Ranking nanobody variants against a halobacterial universal stress protein

The target is a universal stress protein from Halobacteria, or possibly one domain of it. Its site combines a strand with neighbouring helices rich in acidic residues.

Target sequence: MQYLVAVDGSESSMDALRYAVEQAAATGAEVTAVSVVVPEQFFTGGDDPPASYAAAADELVAEDVEDAEEEAQEVLDEAAEIGEKTGVEVETGLLYGEPVEVLSEFAADEDYDAIFVGHRGHSERYEGLVGSTAKEIVGRATVPVTVVR

Starting nanobody: ELQLVESGGGLVQAGGSLTVSCAASGRTISSYVLGWSRQAPGKERELVAGINFVGSTTYADSVKGRFTISRDNAKNTLYLQMNSLKPEDTAMYYCAALLLYFREGVGLDDYKYWGQGTQVTVSG

The predicted pose of the binder on its target:
């Protein structure tokens, strides 16, 4: 069994990882934590980022892909540490592109059994709800999705 | 689903040049790491060139300086320009794609989508 977890450094996404790791410890599943980098070329001419899970993370949408990769790598290093503390090996990786699309495609392409995503609190300044991003993943994915509160 | 179709193979004389193309359909290639591999008769398939979504390229030592990989996201197409061709370049050439999974190196086994290949034959 293989579990895919989307992480962006938010408390919600790291809680989703901790939950997935707990489930993996009980089921014997492998865990992969991924962070999605949204390259500037998806926001032609300074267009707003799409209303998606990783694109809503201000620090992961950057003009310089190198900086976004370094920030994502720091999040993934923390994800690996969570796995070490529990004795569950957490593999880490980066995806690039529109987050809902690439998470769904990657999970299907690599035969993941489930996707775990964090619930984000409703933000007064953010028109798209974090819940609607999670809902988009649930609607798009062809594998079970667990939204962790 | 992403589908890949190679074209442009053929017979060419040693020292000559040839461009092979890979047309993608079903999905856009903009988020994919793309590559070319080749397989000569009786040999294992080997990576020849790779290109990531920002245009960064890698090449096998045997083709470095002679081959150029490029991508055109607007045309949903991958290219391999082959110059100074040698008889040992004779092979079936395959394009390949992978959603980027960042880790040290991208190997042949990491590519998920493959075309059917186009034959390149270099006569001496």
């Amino acid at each position: 069994m293989q579990y895919l977890v989307a992480v962006d450094g938010s408390e919600s996404s790291m809680d989703a990882l901790r939950y997935a790791v707990e489930q993996a410890a009980a089921t014997g599943a492998e865990v992969t934590a991924v962070s999605v980098v949204v390259p500037e070329q998806f926001f032609t001419g300074g267009d707003d980022p799409p209303a998606s899970y990783a694109a809503a993370a201000d620090e992961l949408v950057a003009e310089d892909v190198e900086d976004a990769e370094e920030e994502a790598q720091e999040v993934l290093d923390e994800a690996a540490e969570i796995g070490e503390k529990t004795g569950v090996e957490v593999e880490t990786g980066l995806l690039y592109g529109e987050p809902v699309e690439v998470l769904s495609e990657f999970a299907a392409d690599e035969d993941y059994d489930a996707i775990f995503v964090g619930h984000r609190g409703h933000s007064e300044r953010y028109e798209g709800l974090v819940g609607s991003t999670a809902k988009e993943i649930v609607g798009r994915a062809t594998v079970p999705v667990t939204v962790v509160r | 689903e992403l589908q890949l179709v190679e074209s442009g193979g053929g017979l060419v004389q040693a020292g000559g040049s040839l461009t092979v193309s890979c047309a993608a359909s079903g999905r856009t290639i903009s988020s994919y790491v793309l590559g070319w591999s080749r397989q000569a008769p009786g040999k294992e398939r080997e990576l020849v060139a790779g290109i990531n979504f920002v245009g960064s390229t890698t090449y096998a030592d045997s083709v470095k300086g002679r081959f150029t990989i490029s991508r055109d996201n607007a045309k949903n197409t991958l290219y391999l320009q082959m110059n100074s061709l040698k008889p040992e370049d004779t092979a079936m050439y395959y394009c390949a794609a992978l959603l980027l999974y960042f880790r040290e190196g991208v190997g042949l086994d990491d590519y998920k989508y493959w075309g059917q290949g186009t034959q390149v034959t270099v006569s001496g």

All structures and binding effects here are computed predictions, not measurements.

The target's strand runs from Glu91 to Tyr96, with Val65 to Asp77 and Val102 to Glu110 supplying the helical surfaces. Numbering is sequential along each chain and follows no antibody scheme. Mutations are always in the binder, whose binding loops are CDR1, CDR2 and CDR3; three-letter names denote target residues unless marked otherwise. Each variant is made from, and compared with, the best design so far, called the incumbent.

Problem 1. Leucine 99 in CDR3 rests against Phe106. Does changing leucine 99 to glycine help or hurt predicted binding?

Solution. Hurts. No reliable pose emerges. Glycine probably leaves the aromatic ring uncovered and loosens the loop.

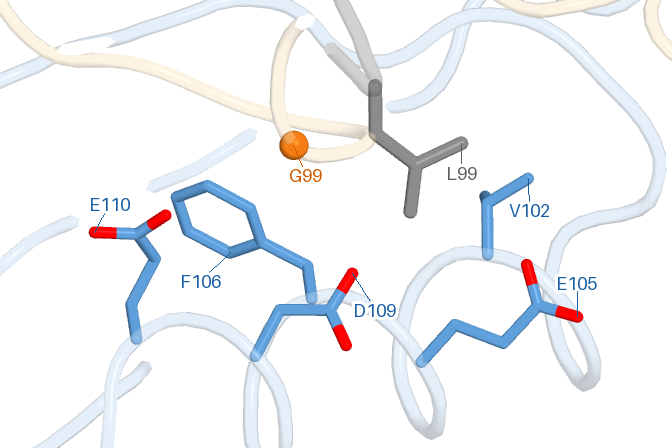
Leucine 99 to glycine is overlaid on the earlier pose near Val102 and Phe106, with the old residue gray, the new orange and the target blue. The close-ups each come from a single predicted structure, whose polar contacts are dashed; the text follows the consensus of the predictions, so the two can differ.

Problem 2. A variant changes leucine 99 to isoleucine, lysine 112 to proline and tyrosine 113 to aspartate, all in CDR3. The leucine meets Phe106, the lysine grazes Asp109 and Glu110, and the tyrosine hydrogen-bonds to Asp109. Would this be expected to raise or lower binding?

Solution. Lower it, most likely. The binder's placement becomes uncertain. Aspartate may repel Asp109, or proline may distort the loop, but the effects cannot be separated.

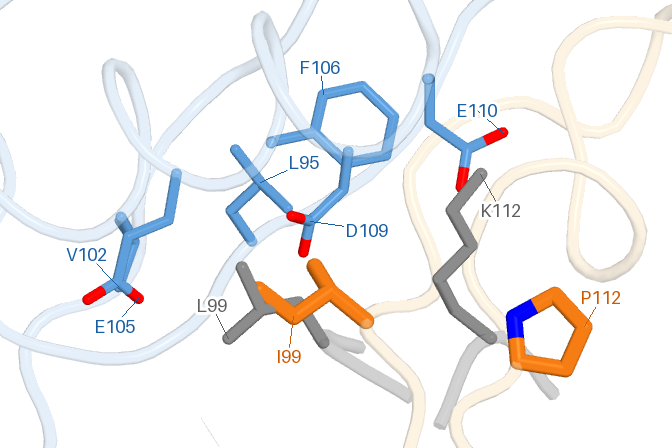
Leucine 99 to isoleucine and lysine 112 to proline are overlaid on the earlier pose near Phe106 and Asp109.

Problem 3. Phenylalanine 53 in CDR2 lies against Pro39, Val65 and Tyr96. Up, down, or flat: predicted binding after changing phenylalanine 53 to aspartate?

Solution. Down. There is no dependable pose; burying a charge against this largely nonpolar patch is probably costly.

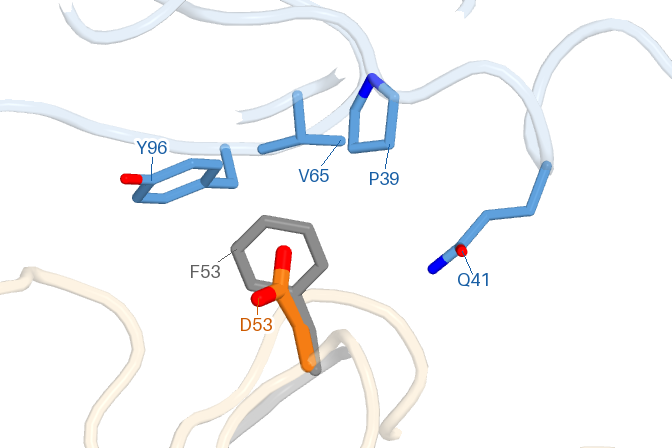
Phenylalanine 53 to aspartate is overlaid on the earlier pose near Pro39, Val65 and Tyr96.

Problem 4. Serine 31 in CDR1 hydrogen-bonds to the Tyr96 backbone, phenylalanine 53 covers its nonpolar patch, and leucine 100 in CDR3 brushes Leu94 and Leu95. Does changing serine 31 to tyrosine, phenylalanine 53 to isoleucine and leucine 100 to tryptophan help or hurt modelled binding?

Solution. Hurts. The new contacts are uncertain, though two larger rings could crowd the strand.

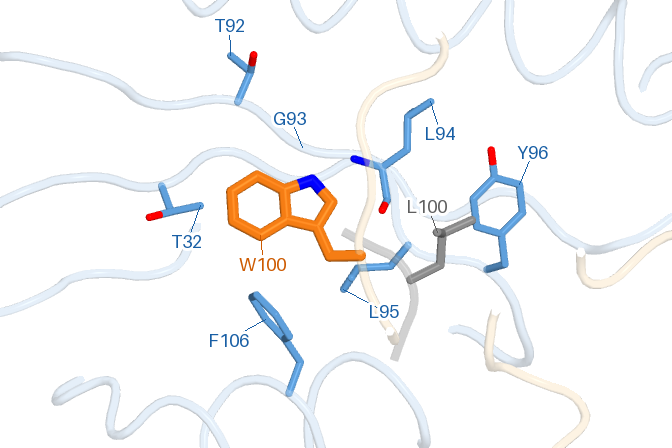
Leucine 100 to tryptophan appears with Leu94, Leu95 and Phe106.

Problem 5. Arginine 27 in CDR1 forms salt bridges with Glu105 and Asp109, while phenylalanine 53 meets Pro39, Val65 and Tyr96. Would changing arginine 27 to histidine and phenylalanine 53 to tyrosine be expected to raise or lower binding?

Solution. Lower it, most likely. No convincing pose appears. Histidine, shorter and mostly neutral, probably cannot keep the salt bridges, although the tyrosine may share the blame.

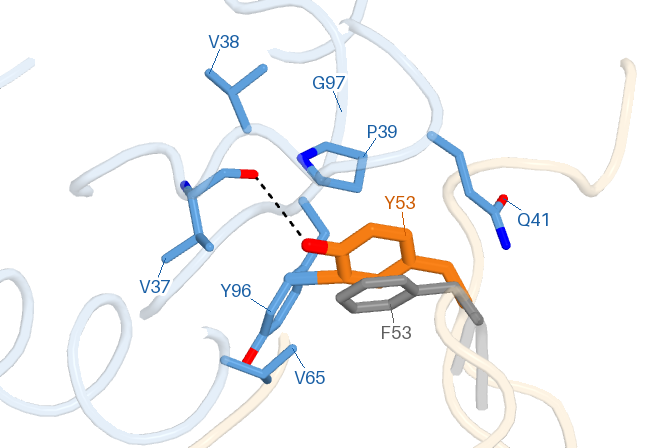
Phenylalanine 53 to tyrosine appears with Pro39, Val65 and Tyr96.

Problem 6. Up, down, or flat: computed binding after changing phenylalanine 53 to glutamine, replacing the ring against Pro39, Val65 and Tyr96?

Solution. Up, by a lot, and this becomes the incumbent. Glutamine keeps only the Tyr96 contact, while binder Arg103 gains a salt bridge with Asp77. A flexible, uncharged replacement may let the binder settle better without aspartate's penalty.

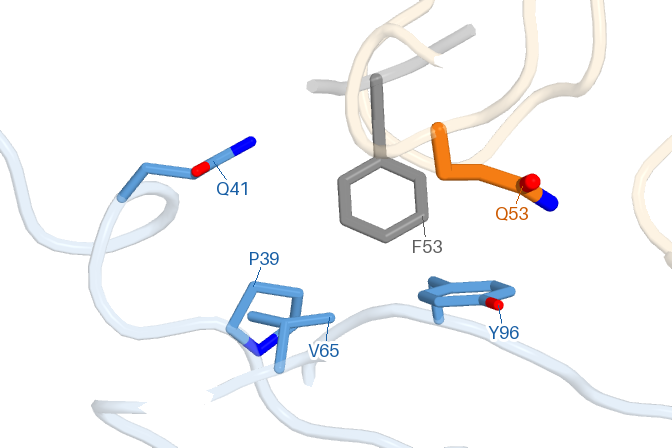
Phenylalanine 53 to glutamine appears with Pro39, Val65 and Tyr96.

Problem 7. Valine 54 in CDR2 contacts Val65 and Tyr96; arginine 103 in CDR3 lies along Gln73 and pairs with Asp77. Does changing valine 54 to phenylalanine and arginine 103 to glycine help or hurt predicted binding?

Solution. Hurts badly. The binder cannot be placed reliably. Glycine cannot form the salt bridge, and phenylalanine may be too bulky.

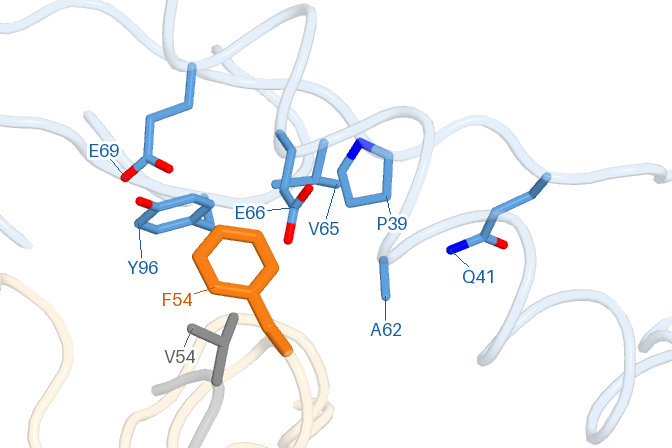
Valine 54 to phenylalanine appears with Val65 and Tyr96.

Problem 8. Tyrosine 32 in CDR1 grazes Glu105 and Asp109; leucine 100 now contacts Gly93, Leu94, Leu95 and Phe106; lysine 112 hydrogen-bonds to the Asp109 backbone. Would changing tyrosine 32 to phenylalanine, leucine 100 to valine and lysine 112 to arginine be expected to raise or lower binding?

Solution. Raise it greatly, most likely, and all three are carried forward. The arginine keeps the hydrogen bond and adds a salt bridge with Glu110, the valine releases Leu94, and the phenylalanine only skims Asp109. Binder Phe102 gains contact with Glu91 and Gly93, while binder Tyr101 leaves Tyr96. Either charge pairing or a reseated CDR3 could explain the gain.

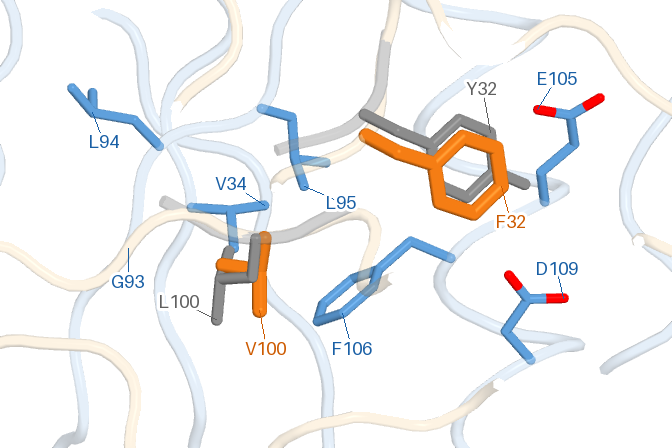
Leucine 100 to valine and tyrosine 32 to phenylalanine appear with Leu95, Phe106 and Asp109.

Problem 9. Phenylalanine 32 skims Asp109, leucine 98 in CDR3 brushes Glu110, and valine 100 contacts Gly93, Leu95 and Phe106. Up, down, or flat: predicted binding after changing phenylalanine 32 to tyrosine, leucine 98 to glutamine and valine 100 to leucine?

Solution. Flat, so the incumbent stays. The restored residues regain their earlier contacts, and glutamine makes no lasting one. This hints that binder Arg112 mattered in the previous gain, without isolating it.

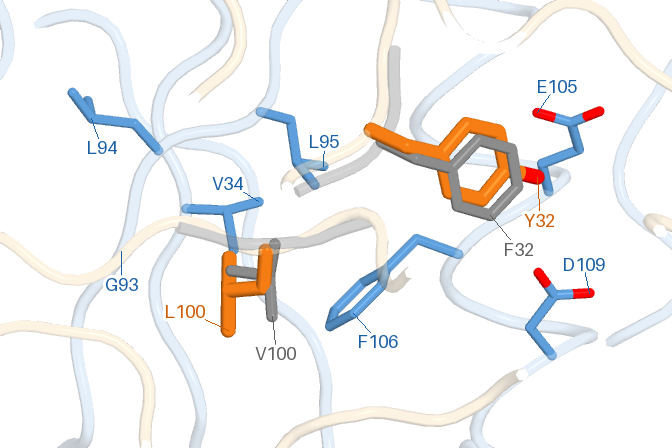
Valine 100 to leucine and phenylalanine 32 to tyrosine appear with Leu94, Phe106 and Asp109.

Problem 10. Phenylalanine 102 in CDR3 covers Glu91, Thr92 and Gly93, while arginine 112 engages Asp109 and Glu110. Does changing phenylalanine 102 to asparagine and arginine 112 to tryptophan help or hurt modelled binding?

Solution. Hurts severely. Asparagine hardly reaches the strand, and tryptophan finds no stable partner. The pose shifts, and binder Val100 loses its packing as binder Tyr101 moves onto Gly93 and Phe106. Weakening two footholds together probably unseats CDR3.

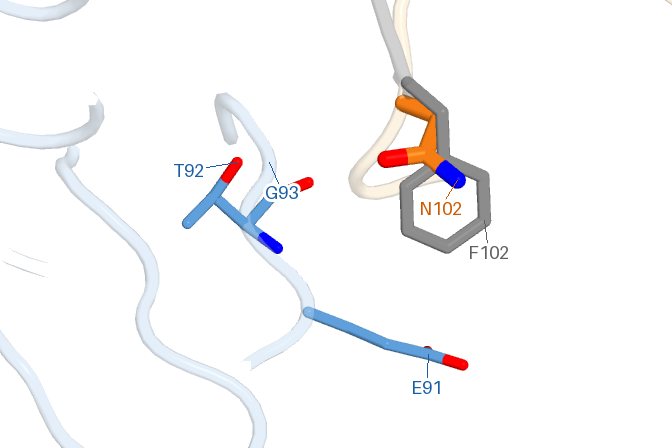
Phenylalanine 102 to asparagine appears with Glu91, Thr92 and Gly93.

Problem 11. Leucine 98 brushes Glu110, and phenylalanine 102 covers Glu91 through Gly93. Would changing leucine 98 to valine and phenylalanine 102 to arginine be expected to raise or lower binding?

Solution. Raise it, most likely, and both mutations join the incumbent. Arginine forms a salt bridge with Glu91 and a hydrogen bond to the Thr92 backbone. Valine remains marginal at Glu110, so arginine is the likelier contributor, though it is not tested alone.

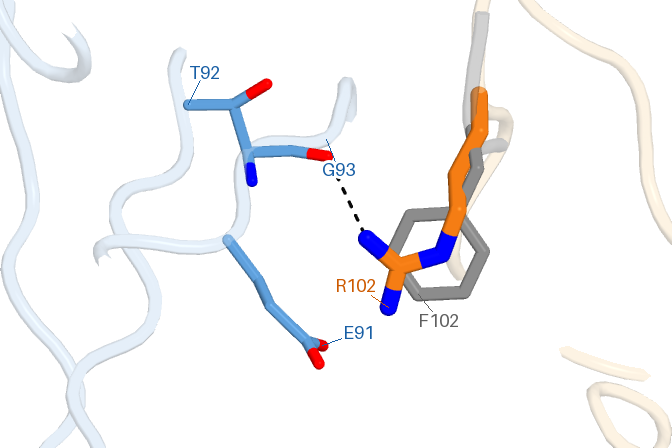
Phenylalanine 102 to arginine appears with Glu91, Thr92 and Gly93.

Problem 12. Leucine 99 nestles against Val102, Glu105 and Phe106; tyrosine 101 in CDR3 shares a backbone-to-backbone hydrogen bond with Leu94. Up, down, or flat: computed binding after changing leucine 99 to lysine and tyrosine 101 to arginine?

Solution. Down sharply. Both positions keep their contacts; lysine adds a salt bridge with Glu105, and arginine pairs with Glu69 and engages Tyr96. However, binder Ser31 loses its Tyr96 hydrogen bond and binder Val54 leaves Val65. These losses, plus the cost of partly burying charges, probably outweigh the additions.

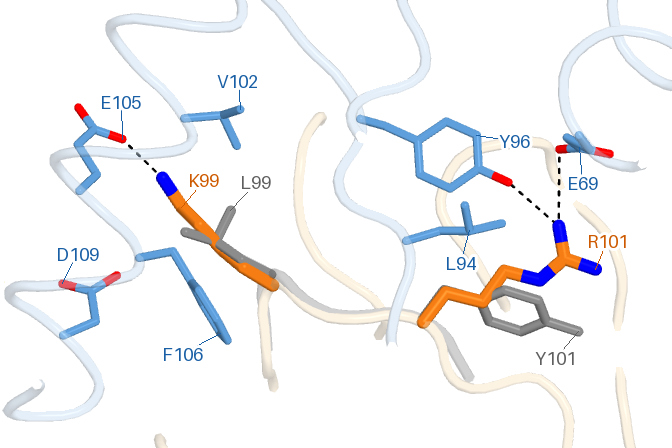
Leucine 99 to lysine and tyrosine 101 to arginine appear with Glu69, Tyr96 and Glu105.

Problem 13. Phenylalanine 32 skims Asp109, while tyrosine 113 rests on it and hydrogen-bonds to it. Does changing phenylalanine 32 to arginine and tyrosine 113 to lysine help or hurt predicted binding?

Solution. Hurts. The arginine pairs with Glu105, but lysine scarcely reaches Asp109, and binder Arg27 loses its salt bridge there. The added charges may compete for acids that already have partners.

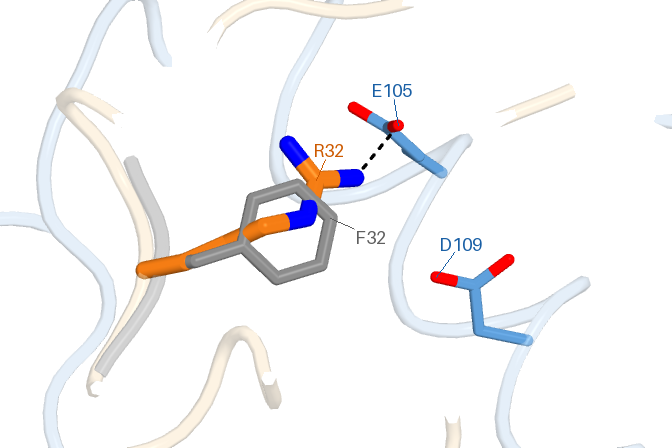
Phenylalanine 32 to arginine appears with Glu105 and Asp109.

Problem 14. Tyrosine 101 bonds to Leu94 through its backbone. Would changing tyrosine 101 to phenylalanine be expected to raise or lower binding?

Solution. Neither; predicted binding is about unchanged, and the incumbent stays. The backbone bond persists, so the hydroxyl seems dispensable.

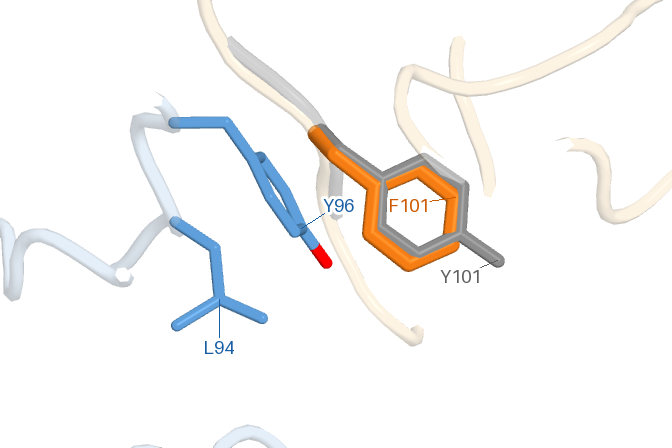
Tyrosine 101 to phenylalanine appears with Leu94 and Tyr96.

Problem 15. Valine 33 in CDR1 has no regular target partner, glutamine 53 meets Tyr96, and valine 100 contacts Gly93, Leu95 and Phe106. Up, down, or flat: modelled binding after changing valine 33 to alanine, glutamine 53 to proline and valine 100 to leucine?

Solution. Flat, and none is kept. Alanine stays out of contact, proline retains Tyr96, and leucine drops Leu95. Extra packing by binder Val54 and binder Tyr101 may offset contacts lost at binder positions 99 and 102.

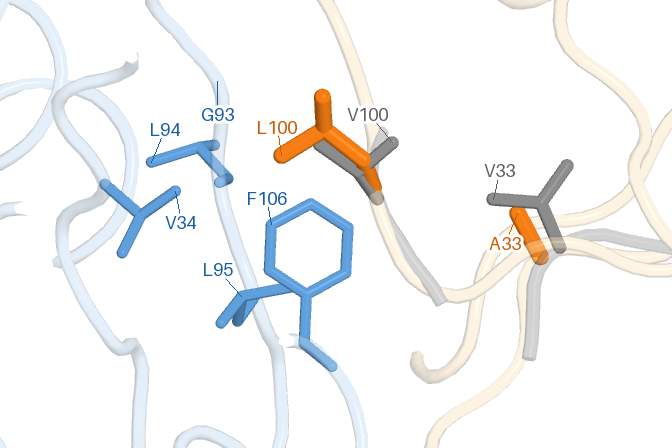
Valine 100 to leucine and valine 33 to alanine appear with Gly93, Leu95 and Phe106.

Problem 16. In the incumbent, arginine 112 now simply leans on Asp109. Does changing arginine 112 to aspartate help or hurt predicted binding?

Solution. Neither, so arginine stays. Aspartate touches Glu110 and sits near the like charges of both Asp109 and Glu110. The contacts do not explain this tolerance, which cautions against crediting the arginine alone for the earlier gain.

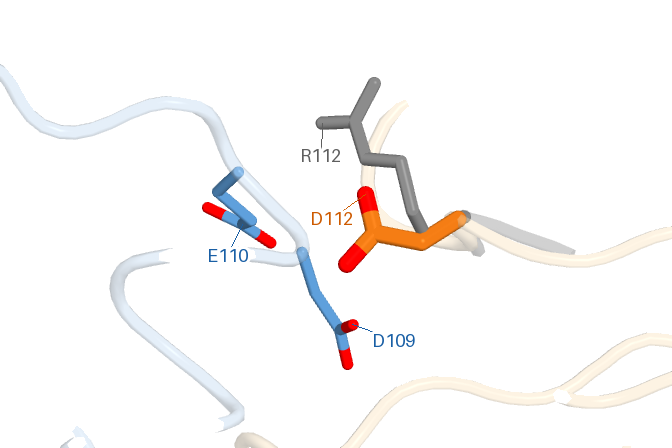
Arginine 112 to aspartate appears with Asp109 and Glu110.

Problem 17. Would changing tyrosine 101 to methionine, at the backbone link to Leu94, be expected to raise or lower binding?

Solution. Neither; predicted binding holds steady, and tyrosine stays. The hydrogen bond survives without a ring, suggesting that this position works mainly through its backbone, although an arginine here may still disturb its neighbours.

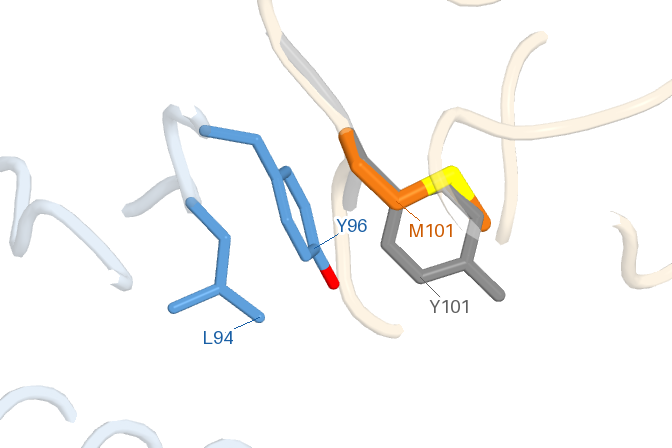
Tyrosine 101 to methionine appears with Leu94 and Tyr96.

Problem 18. Tyrosine 113 both presses against and hydrogen-bonds to Asp109. Up, down, or flat: computed binding after changing tyrosine 113 to arginine?

Solution. Down. Arginine forms salt bridges with Glu105 and Asp109, but the pose shifts. Binder Arg27 trades Asp109 for Glu101, binder Val54 leaves Val65, and binder Val100 leaves Gly93. The new pairing seems to cost more fit than it adds.

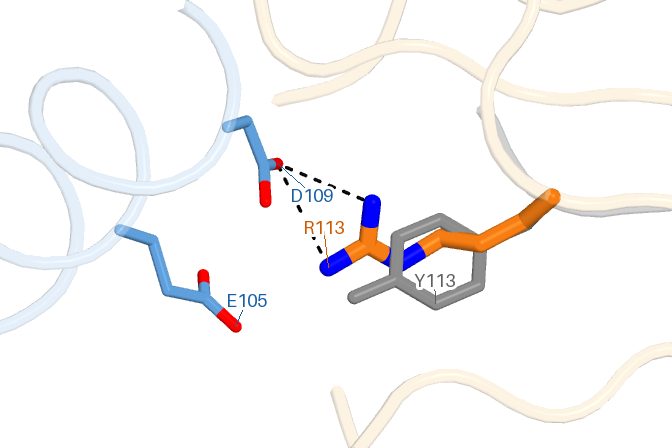
Tyrosine 113 to arginine appears with Glu105 and Asp109, the old binder overlaid on the new pose.

The best design is the variant from Problem 11, predicted to bind far better than the start. It changes tyrosine 32 to phenylalanine, phenylalanine 53 to glutamine, leucine 98 to valine, leucine 100 to valine, phenylalanine 102 to arginine and lysine 112 to arginine, and its interface is modelled with confidence.

Final nanobody: ELQLVESGGGLVQAGGSLTVSCAASGRTISSFVLGWSRQAPGKERELVAGINQVGSTTYADSVKGRFTISRDNAKNTLYLQMNSLKPEDTAMYYCAAVLVYRREGVGLDDYRYWGQGTQVTVSG

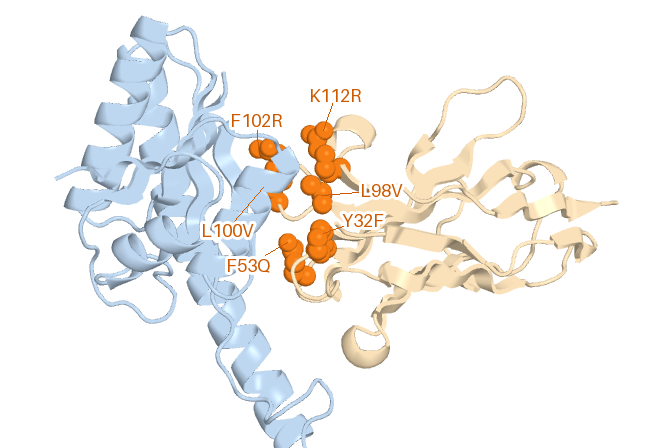
The final complex shows the target in pale blue and the binder in pale orange, with mutated side chains as orange spheres.

The predictions favor a binder whose CDR3 lies along the target's strand, with leucine at 99 and valine or leucine at 100 covering Phe106. Binder position 101 supplies a backbone bond to Leu94 and accepts tyrosine, phenylalanine or methionine. Around Tyr96, they favor serine at 31, valine at 54 and a modest, uncharged residue such as glutamine at 53.

Surrounding this core, the favored binder has arginines at 27 for Glu105 and Asp109, at 102 for Glu91 and at 103 for Asp77, plus tyrosine at 113 for Asp109. Positions 98 and 112 appear more forgiving. The predictions argue against phenylalanine or aspartate at 53, glycine at 99, and extra positive charges whose new salt bridges come at the expense of established contacts.